# Substitutions in a nanobody against dTDP-glucose 4,6-dehydratase

Target, dTDP-glucose 4,6-dehydratase from Psychromonas: MYKNNKIGILGSGWLGKPLAMSLQSEVESIYLSTRSQLKVEQLSDNNITAYVIDIEALGKNIQTFLQVETLIINITCKDISAYQKLLIEIEKSAVKYVLFISSTSVYPRDHSLSKESDILKIETNLRLIEKLFTENTHFDCTVIRFAGLIGPKRHPGRFFITGKDVKDANARVNLIHQADCIKLIKTILKQEAWREIFNGCADNHPTKKDYYSAMAKSLGYPEPNCLVIENSATKIICNEKIKKQLGYQFIYPDIEKVCW

Starting nanobody, numbered sequentially along the chain: QLQLVESGGGLVQPGGSLRLSCEASGFTFSEYPMGWYRQAPGKQRELVAFIYRSGFANYADSVKGRFTISRDNAKNTVYLQMNSLRPEDTAIYYCATYRPGGYGTSLSNAYWGKGTPVTVSS

Structure prediction before any mutation:
């Protein structure tokens, strides 16, 4: 399905491990990173080989790890200098394609219907890191900006059970399920949709009050206390680019109808 | 310099067919996605069909099943085969790609041809 593919996945957390498992039967080999030597044997399986990689302290494993055609960057590091050092190593490697997992947090809170084509007046560190990858000429990069992540072990009905208040009750949610994160990544790889920026977000945007109250109730928990604030956030993430340019069909277009 | 030259438009009766061509030069054609867009009078330009370097094609709902985009990398040419044409397909059809070094984040990163008019009328 994916020709000639050796794939590196930098970051084995909540998304990286199930992504590796989903790709396992479809590619030649997968290199998967962890920051923990103990997890190396737990993560290695069949054609998945795990390596200890920490981009804040690059060691001797990095060039072996980068013996891949495609590199998926799925880490939460915000240290710009760490990414600059990583890019030096990538430029020495045979990597041709980079898929950078980013976040819709690059969009401002008061920008209703945020699109990939928007010009961002204030650039967060994450946006600056995106630019390090998109402006590099040694490989073709695609960026995916995921909305808030839900799925296995991230059920939204549990987000506020510790007594936290839902801040900004009237703000809309912007969420995407793990299954759609994996499916969108695989769609990009299969279509070879390089040199793109894509938003990944489900179709509907209920208020935080309505959504988190319903999700807590569905698990038998008390509904959270929801605070109304002046000047509620208006951010809505537009998902039309993946639908039109990739023909993307959501597993969970409606976040209120997820099967848990 | 980057050039996109569309051809193959014309007048056709409803239910008829046309094949549009777009010859490209000034860039490494095989590495770029190609698209067909259309603009009817008084309307905004809309995506009709889009094809990545892999050959995967995606279509607007209004043309799915009737139009086929294809590419011939040896001839630096992208095609749009339009079948079962309807009066609402009447528009100027534009070929487009990304500017060299650009990302597909906005229409300002797109380079357009001059367009070829298509009229579907009795």
């Amino acid at each position: 399905m994916y020709k000639n593919n050796k794939i590196g996945i930098l970051g084995s957390g909540w998304l990286g491990k199930p992504l590796a498992m989903s790709l396992q039967s479809e590619v030649e080999s997968i290199y998967l990173s962890t920051r923990s030597q103990l997890k190396v044997e737990q993560l290695s399986d069949n054609n998945i080989t795990a390596y200890v990689i920490d981009i804040e302290a690059l060691g001797k494993n990095i060039q072996t790890f980068l013996q891949v055609e495609t590199l998926i960057i799925n880490i939460t590091c915000k240290d710009i200098s760490a990414y600059q050092k990583l890019l030096i190593e990538i430029e020495k490697s045979a990597v041709k394609y980079v898929l950078f997992i980013s976040s819709t947090s690059v969009y401002p809170r008061d920008h209703s219907l945020s699109k990939e084509s928007d010009i961002l007046k204030i650039e967060t560190n994450l946006r600056l890191i995106e630019k390090l990858f998109t402006e590099n000429t040694h490989f073709d990069c695609t960026v995916i900006r995921f909305a808030g992540l839900i799925g296995p072990k991230r059920h939204p009905g549990r987000f506020f059970i510790t007594g936290k208040d839902v801040k900004d009750a009237n703000a809309r949610v912007n969420l995407i399920h793990q299954a759609d994160c994996i499916k969108l990544i695989k769609t990009i790889l299969k279509q070879e949709a390089w040199r793109e920026i894509f938003n990944g977000c489900a179709d509907n945007h209920p208020t935080k009050k309505d959504y988190y109250s319903a999700m807590a109730k569905s698990l038998g928990y008390p509904e959270p206390n929801c605070l109304v604030i002046e000047n509620s956030a208006t951010k809505i993430i537009c998902n039309e680019k993946i639908k039109k340019q990739l023909g993307y069909q959501f597993i969970y277009p409606d976040i209120e109808k997820v099967c848990w | 310099q980057l050039q996109l030259v569309e051809s193959g438009g014309g007048l056709v009766q409803p239910g008829g067919s046309l094949r549009l061509s777009c010859e490209a030069s000034g860039f490494t054609f095989s590495e770029y996605p190609m698209g067909w867009y259309r603009q009817a009078p008084g309307k905004q330009r809309e995506l009709v069909a889009f094809i990545y370097r892999s050959g995967f094609a995606n279509y607007a709902d209004s043309v799915k099943g009737r139009f086929t985009i294809s590419r011939d990398n040896a001839k630096n040419t992208v095609y749009l085969q339009m079948n079962s044409l309807r009066p609402e397909d009447t528009a100027i059809y534009y070929c487009a790609t990304y500017r060299p070094g650009g990302y597909g984040t906005s229409l300002s990163n797109a380079y357009w041809g001059k367009g070829t008019p298509v009229t579907v009328s009795s």

Every structure and every effect on binding described here was computed, not measured.

(1) Tyr52His and Tyr103Glu replaced two nanobody tyrosines. In CDR2, Tyr52 had lain against target Gln191, Ala193, Glu196 and Leu246, hydrogen-bonding to Glu196 and Gln245. In CDR3, Tyr103 had covered target Thr134, Cys141, Arg195 and Glu196. The pair was predicted to diminish binding sharply, and the starting design remained the reference. No reliable pose emerged, perhaps because neither replacement could cover as much surface as a tyrosine.

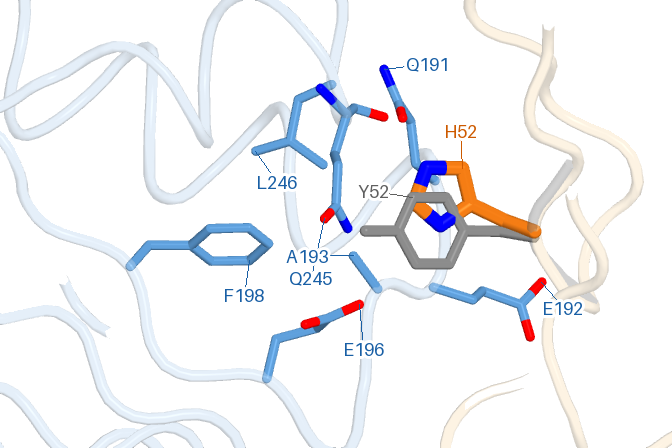
Tyr52His overlaid on the reference pose near target Gln191, Glu196 and Gln245, with the old side chain gray, the new one orange and target residues blue. Here and below, any dashes link polar atoms that lie close in one sampled model; the text counts only contacts that most of the models share.

(2) Tyr52Phe removed the hydroxyl that had bonded to target Glu196 and Gln245, while Ser54Ile replaced a CDR2 serine that had touched target Glu192 and bonded to the Gln191 backbone. This was predicted to be very damaging. The nanobody could not be placed with confidence, suggesting that at least one hydroxyl mattered or that isoleucine crowded the turn.

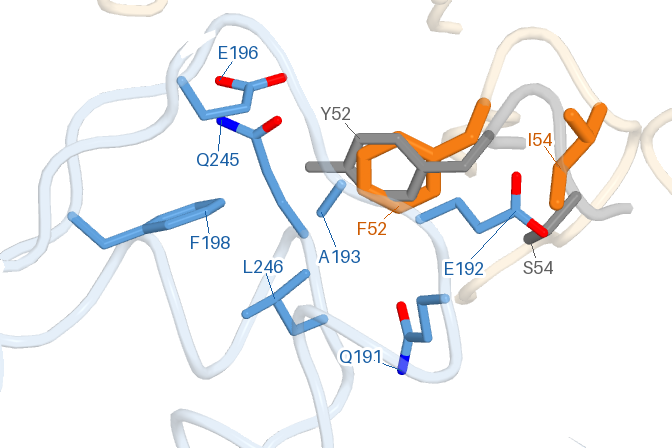
Tyr52Phe and Ser54Ile beside target Gln191, Glu192, Glu196 and Gln245.

(3) Ser54Gly and Phe56Glu altered the part of CDR2 where the serine had bonded to target Gln191 and the ring had rested on Lys190 and Gln191. Predicted binding fell steeply, with no dependable pose. Glutamate might have paired with target Lys190, but repulsion from nearby Glu192, or a loop loosened by glycine, could have outweighed that.

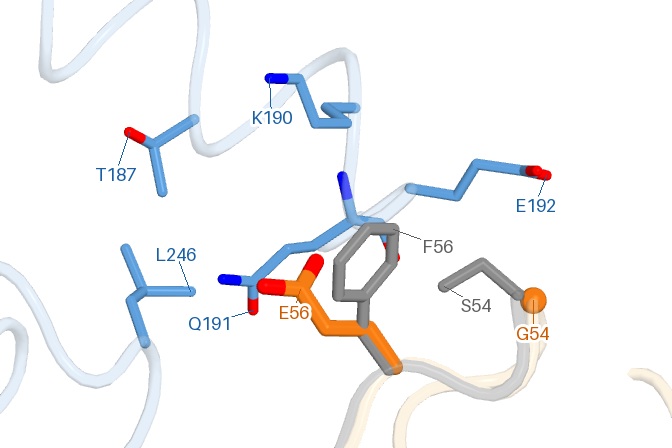
Ser54Gly and Phe56Glu overlaid on the reference pose near target Lys190, Gln191 and Glu192.

(4) In CDR3, Tyr103Arg replaced the ring spanning target Thr134, Cys141, Arg195 and Glu196, and Ser106Asp changed a contact with target Ser117. The design was predicted to diminish binding greatly. Its placement was too uncertain to read contacts, though an arginine beside target Arg195 would plausibly have been repelled.

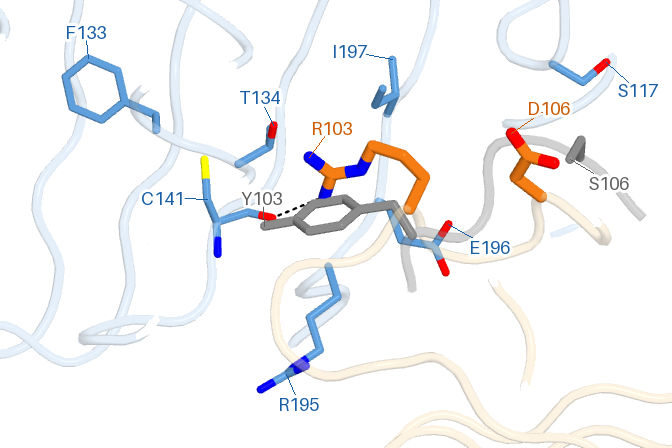
Tyr103Arg and Ser106Asp with target Ser117, Thr134, Cys141 and Arg195.

(5) Arg53Thr and Asn58Trp both fell in CDR2. Arg53 had formed a salt bridge with target Asp140, and Asn58 had hydrogen-bonded to target Gln191 and the Gln245 backbone. Together they were predicted to be severely damaging, and no convincing complex formed. Threonine could not supply the salt bridge, and tryptophan may have been too large for the asparagine's site.

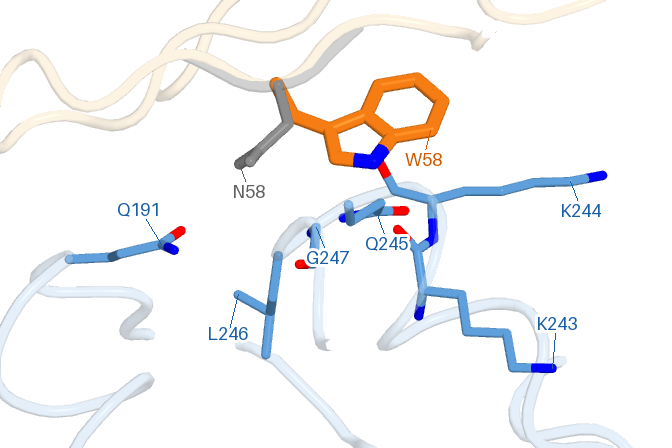
Asn58Trp overlaid on the reference pose near target Gln191, Gln245 and Leu246.

(6) Phe56Tyr added a hydroxyl to the ring lying on target Lys190 and Gln191, and Ser106Asp put a charge next to target Ser117. The pair was predicted to be tolerated, with binding essentially unchanged, and was not carried forward. Tyr56 kept the ring's contacts, while Asp106 only grazed target Ser117. This tolerance of aspartate pointed to Tyr103Arg as the likelier problem in design 4.

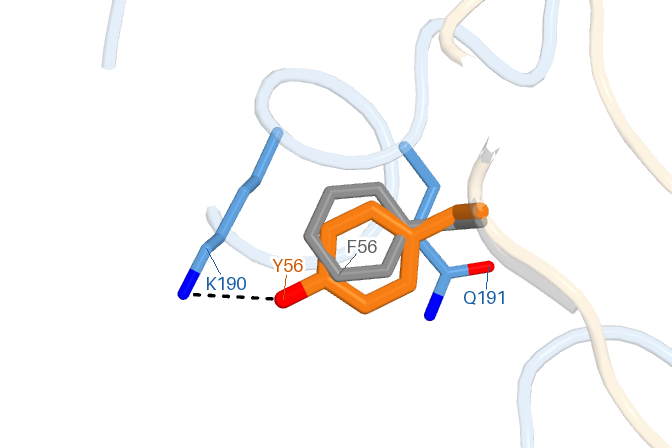
Phe56Tyr beside target Lys190 and Gln191.

(7) Ser54His replaced the serine bonded to the target's Gln191 backbone, and Tyr98Thr shortened a CDR3 residue that had hydrogen-bonded to target Glu196 and Gln245. A large loss of binding was predicted. Without a trustworthy pose the cause stayed open, although histidine, like isoleucine earlier, may have fitted poorly in the CDR2 turn.

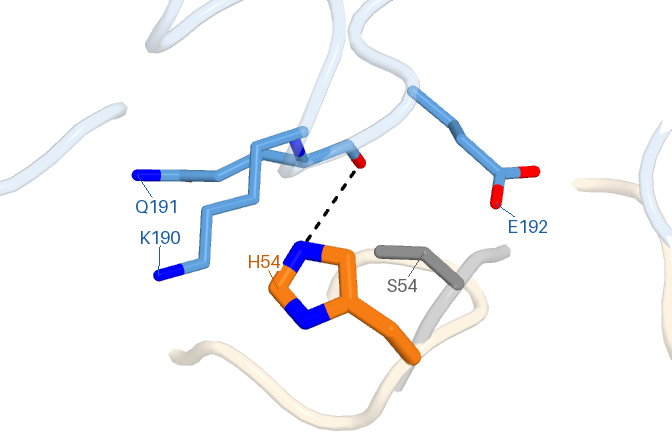
Ser54His with target Lys190, Gln191 and Glu192.

(8) Arg99Lys changed a CDR3 residue with no consistent target contact, and Ser106Asp again replaced the serine against target Ser117. This combination was predicted to boost binding and became the reference. Lys99 likewise found no lasting partner, and Asp106 stayed against target Ser117, so these contacts did not explain the gain. Lysine may have influenced the loop's shape, but it was never tested alone.

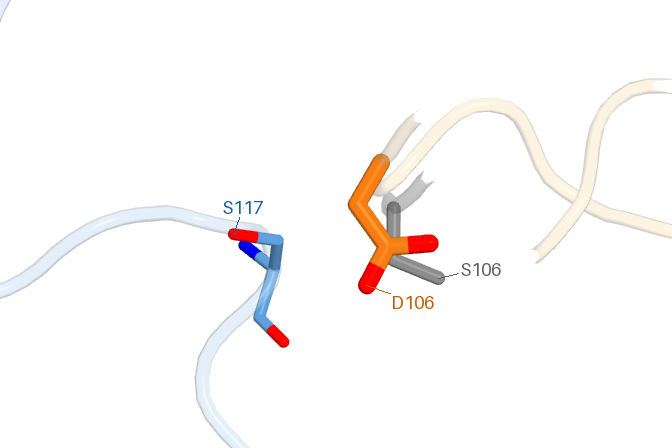
Ser106Asp next to target Ser117.

(9) Tyr103Gly removed the side chain that had covered target Thr134 and Arg195 and bonded to the Cys141 backbone. Gly104Ile enlarged its CDR3 neighbour, whose backbone had bonded to target Arg195 and Lys241. The design was predicted to be highly damaging and gave no clear binding mode. Losing the ring was a likely cause, in line with the earlier Tyr103 replacements.

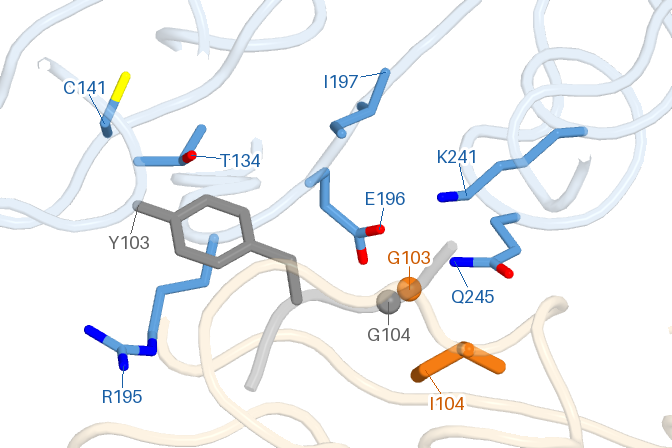
Tyr103Gly and Gly104Ile overlaid on the reference pose near target Cys141, Arg195 and Lys241.

(10) Tyr32Leu in CDR1 and Gly101Ala in CDR3 changed residues that had only brushed target Arg195 in the reference. They were predicted to diminish binding substantially. Both still brushed Arg195, but nanobody Arg53, Ser54 and Phe56 lost their packing against target Trp194, Gln191 and Lys190, respectively. New hydrogen bonds appeared elsewhere, to target Tyr97, Thr134 and Arg195, so the loops may have shifted at the expense of the CDR2 fit.

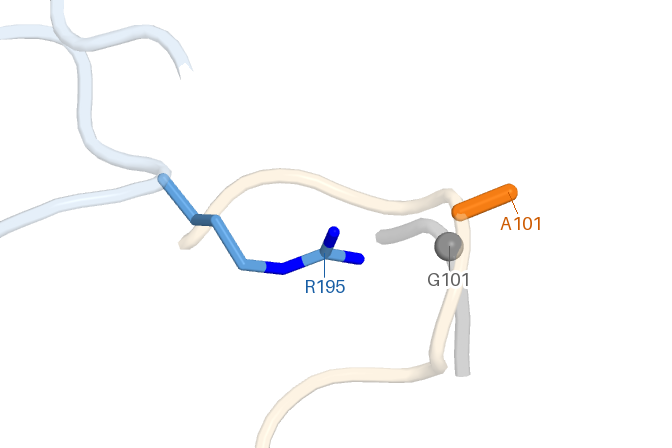
Gly101Ala beside target Arg195.

(11) Phe56Val removed the ring on target Lys190 and Gln191, and Tyr103Glu the ring on the target patch around Cys141 and Arg195. Binding was predicted to be much diminished, and the pose was unresolved. Any attraction between the glutamate and target Arg195 apparently could not make up for the missing aromatic surfaces.

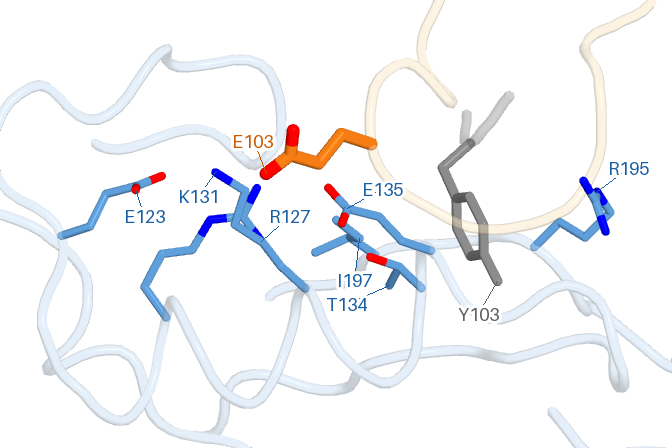
Tyr103Glu overlaid on the reference pose near target Thr134, Arg195 and Ile197.

(12) Tyr98Leu replaced the tyrosine bonded to target Glu196 and Gln245, and Ala110Phe enlarged a CDR3 residue with no regular target contact. The pair was predicted to be advantageous and joined Lys99 and Asp106 in a new reference. Leu98 merely skimmed target Arg195, and Phe110 gained no partner. Nanobody Arg53 now lay against target Tyr97 and hydrogen-bonded to it, while Thr105 and Asp106 let go of target Ser117. The hydrophobic replacements may have settled CDR3 internally; the Tyr98 hydrogen bonds, at least, seemed dispensable here.

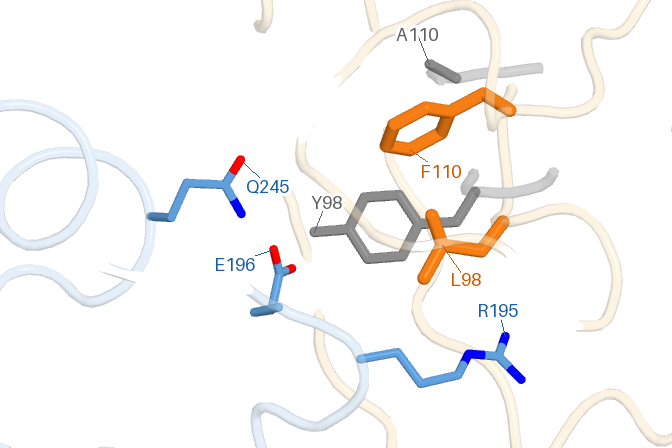
Tyr98Leu and Ala110Phe with target Arg195, Glu196 and Gln245.

(13) Tyr32Gly removed a CDR1 ring that by now had no stable target contact, and Arg53Ser truncated the arginine engaging target Tyr97, Asp140 and Glu192. The predicted damage was severe. The nanobody adopted a different pose, with neither new residue holding the target. As in design 5, losing the salt bridge may have freed CDR2, though Tyr32 could also have been supporting the loops.

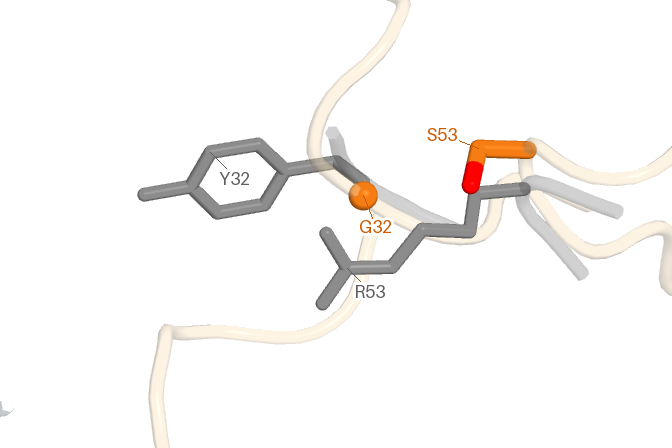
Arg53Ser and Tyr32Gly, with the reference nanobody overlaid on this design's pose.

(14) Phe56Thr replaced the ring on target Gln191, and Thr105Phe enlarged the CDR3 residue resting on target Ile197. These substitutions were predicted to diminish binding markedly. Thr56 still met target Gln191, but Phe105 left Ile197 and made only glancing contact with target Glu196, Lys241 and Gln245. The new ring probably did not fit the threonine's site, and the smaller residue at 56 may have added to the cost.

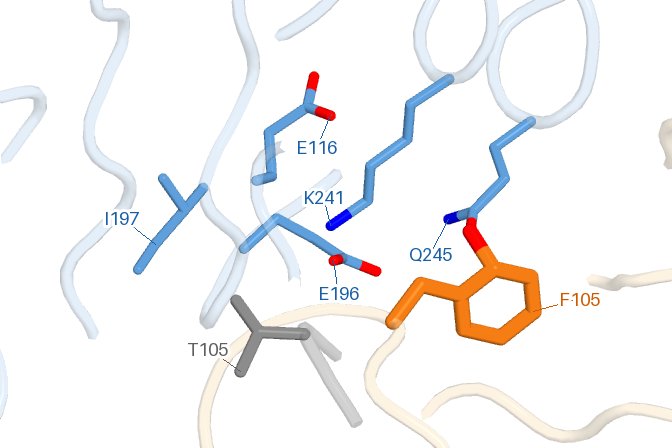
Thr105Phe among target Glu196, Ile197, Lys241 and Gln245.

(15) Glu31Met changed a CDR1 residue without a persistent target contact, and Gly104Ile added a side chain where the backbone had bonded to target Arg195 and Lys241. This was predicted to be damaging, though less drastically than the earlier losses. Ile104 kept those bonds and leaned on target Glu196, and Met31 just reached target Tyr97. Nanobody Asn58, however, lost its bond to target Gln191 and its contact with Leu246, suggesting that added bulk had nudged CDR2.

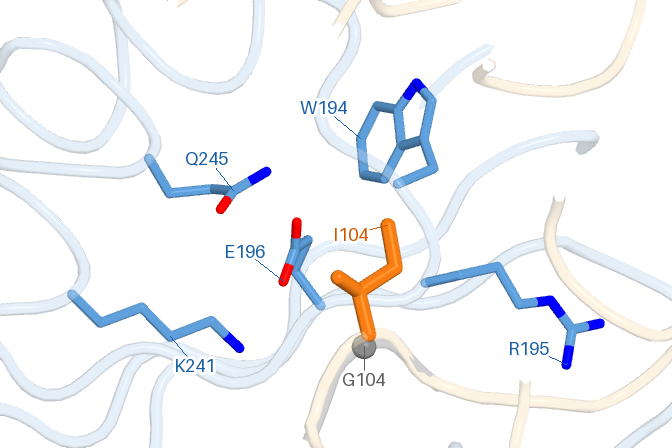
Gly104Ile with target Arg195, Glu196 and Lys241.

(16) Leu98Arg replaced the leucine that had skimmed target Arg195, and Lys99Arg restored the original residue at a position with no steady partner. The design was predicted to diminish binding heavily. Arg98 formed a salt bridge with target Glu196 and bonded to the Arg195 backbone, but nanobody Gly104 lost its own bond to that backbone. The arginine may have displaced a more useful interaction, and the reversion may have undone the gain of design 8.

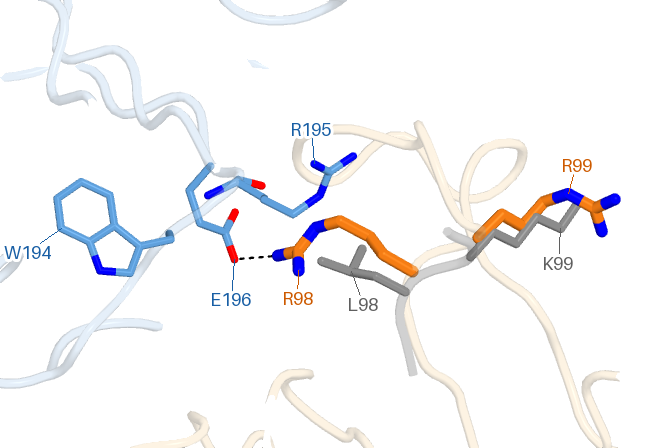
Leu98Arg and Lys99Arg near target Trp194, Arg195 and Glu196.

Design 12 was the best overall, carrying Tyr98Leu, Arg99Lys, Ser106Asp and Ala110Phe. It was predicted to bind far better than the start, with moderate confidence in the modelled interface.

Final sequence: QLQLVESGGGLVQPGGSLRLSCEASGFTFSEYPMGWYRQAPGKQRELVAFIYRSGFANYADSVKGRFTISRDNAKNTVYLQMNSLRPEDTAIYYCATLKPGGYGTDLSNFYWGKGTPVTVSS

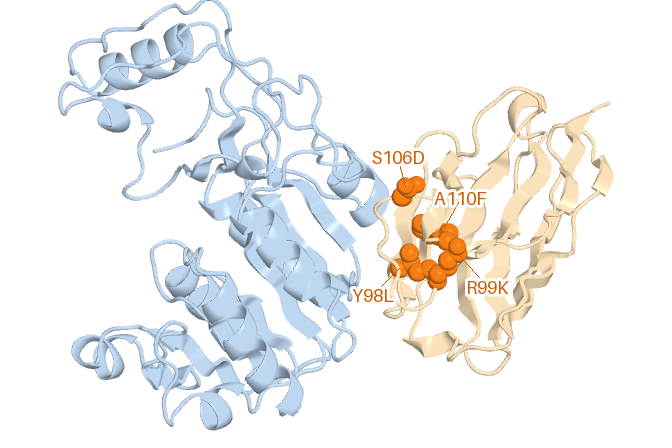
The final complex, with the target pale blue, the nanobody pale orange and the side chains that differ from the start as orange spheres.

The predictions favored a binder that preserved its CDR2 contacts: Tyr52 bonding to target Glu196 and Gln245, a positive Arg53 reaching target Asp140, small polar Ser54 and Asn58 around target Gln191, and an aromatic ring at 56, either phenylalanine or tyrosine. In CDR3 they favored Tyr103 over target Cys141 and Arg195, Gly104 pairing with the target backbone, and a compact Thr105 against target Ile197. Because substitutions came in pairs, each of these preferences remained an inference.

The predicted gains came from CDR3 positions that ended up with little or no target contact: Lys99 with Asp106, and hydrophobic Leu98 with Phe110. The predictions argued against trading the rings at 56 and 103 for small or charged residues, shortening Arg53, adding bulk at 54, 58, 104 or 105, and gaining a salt bridge at the cost of the backbone pairing with target Arg195.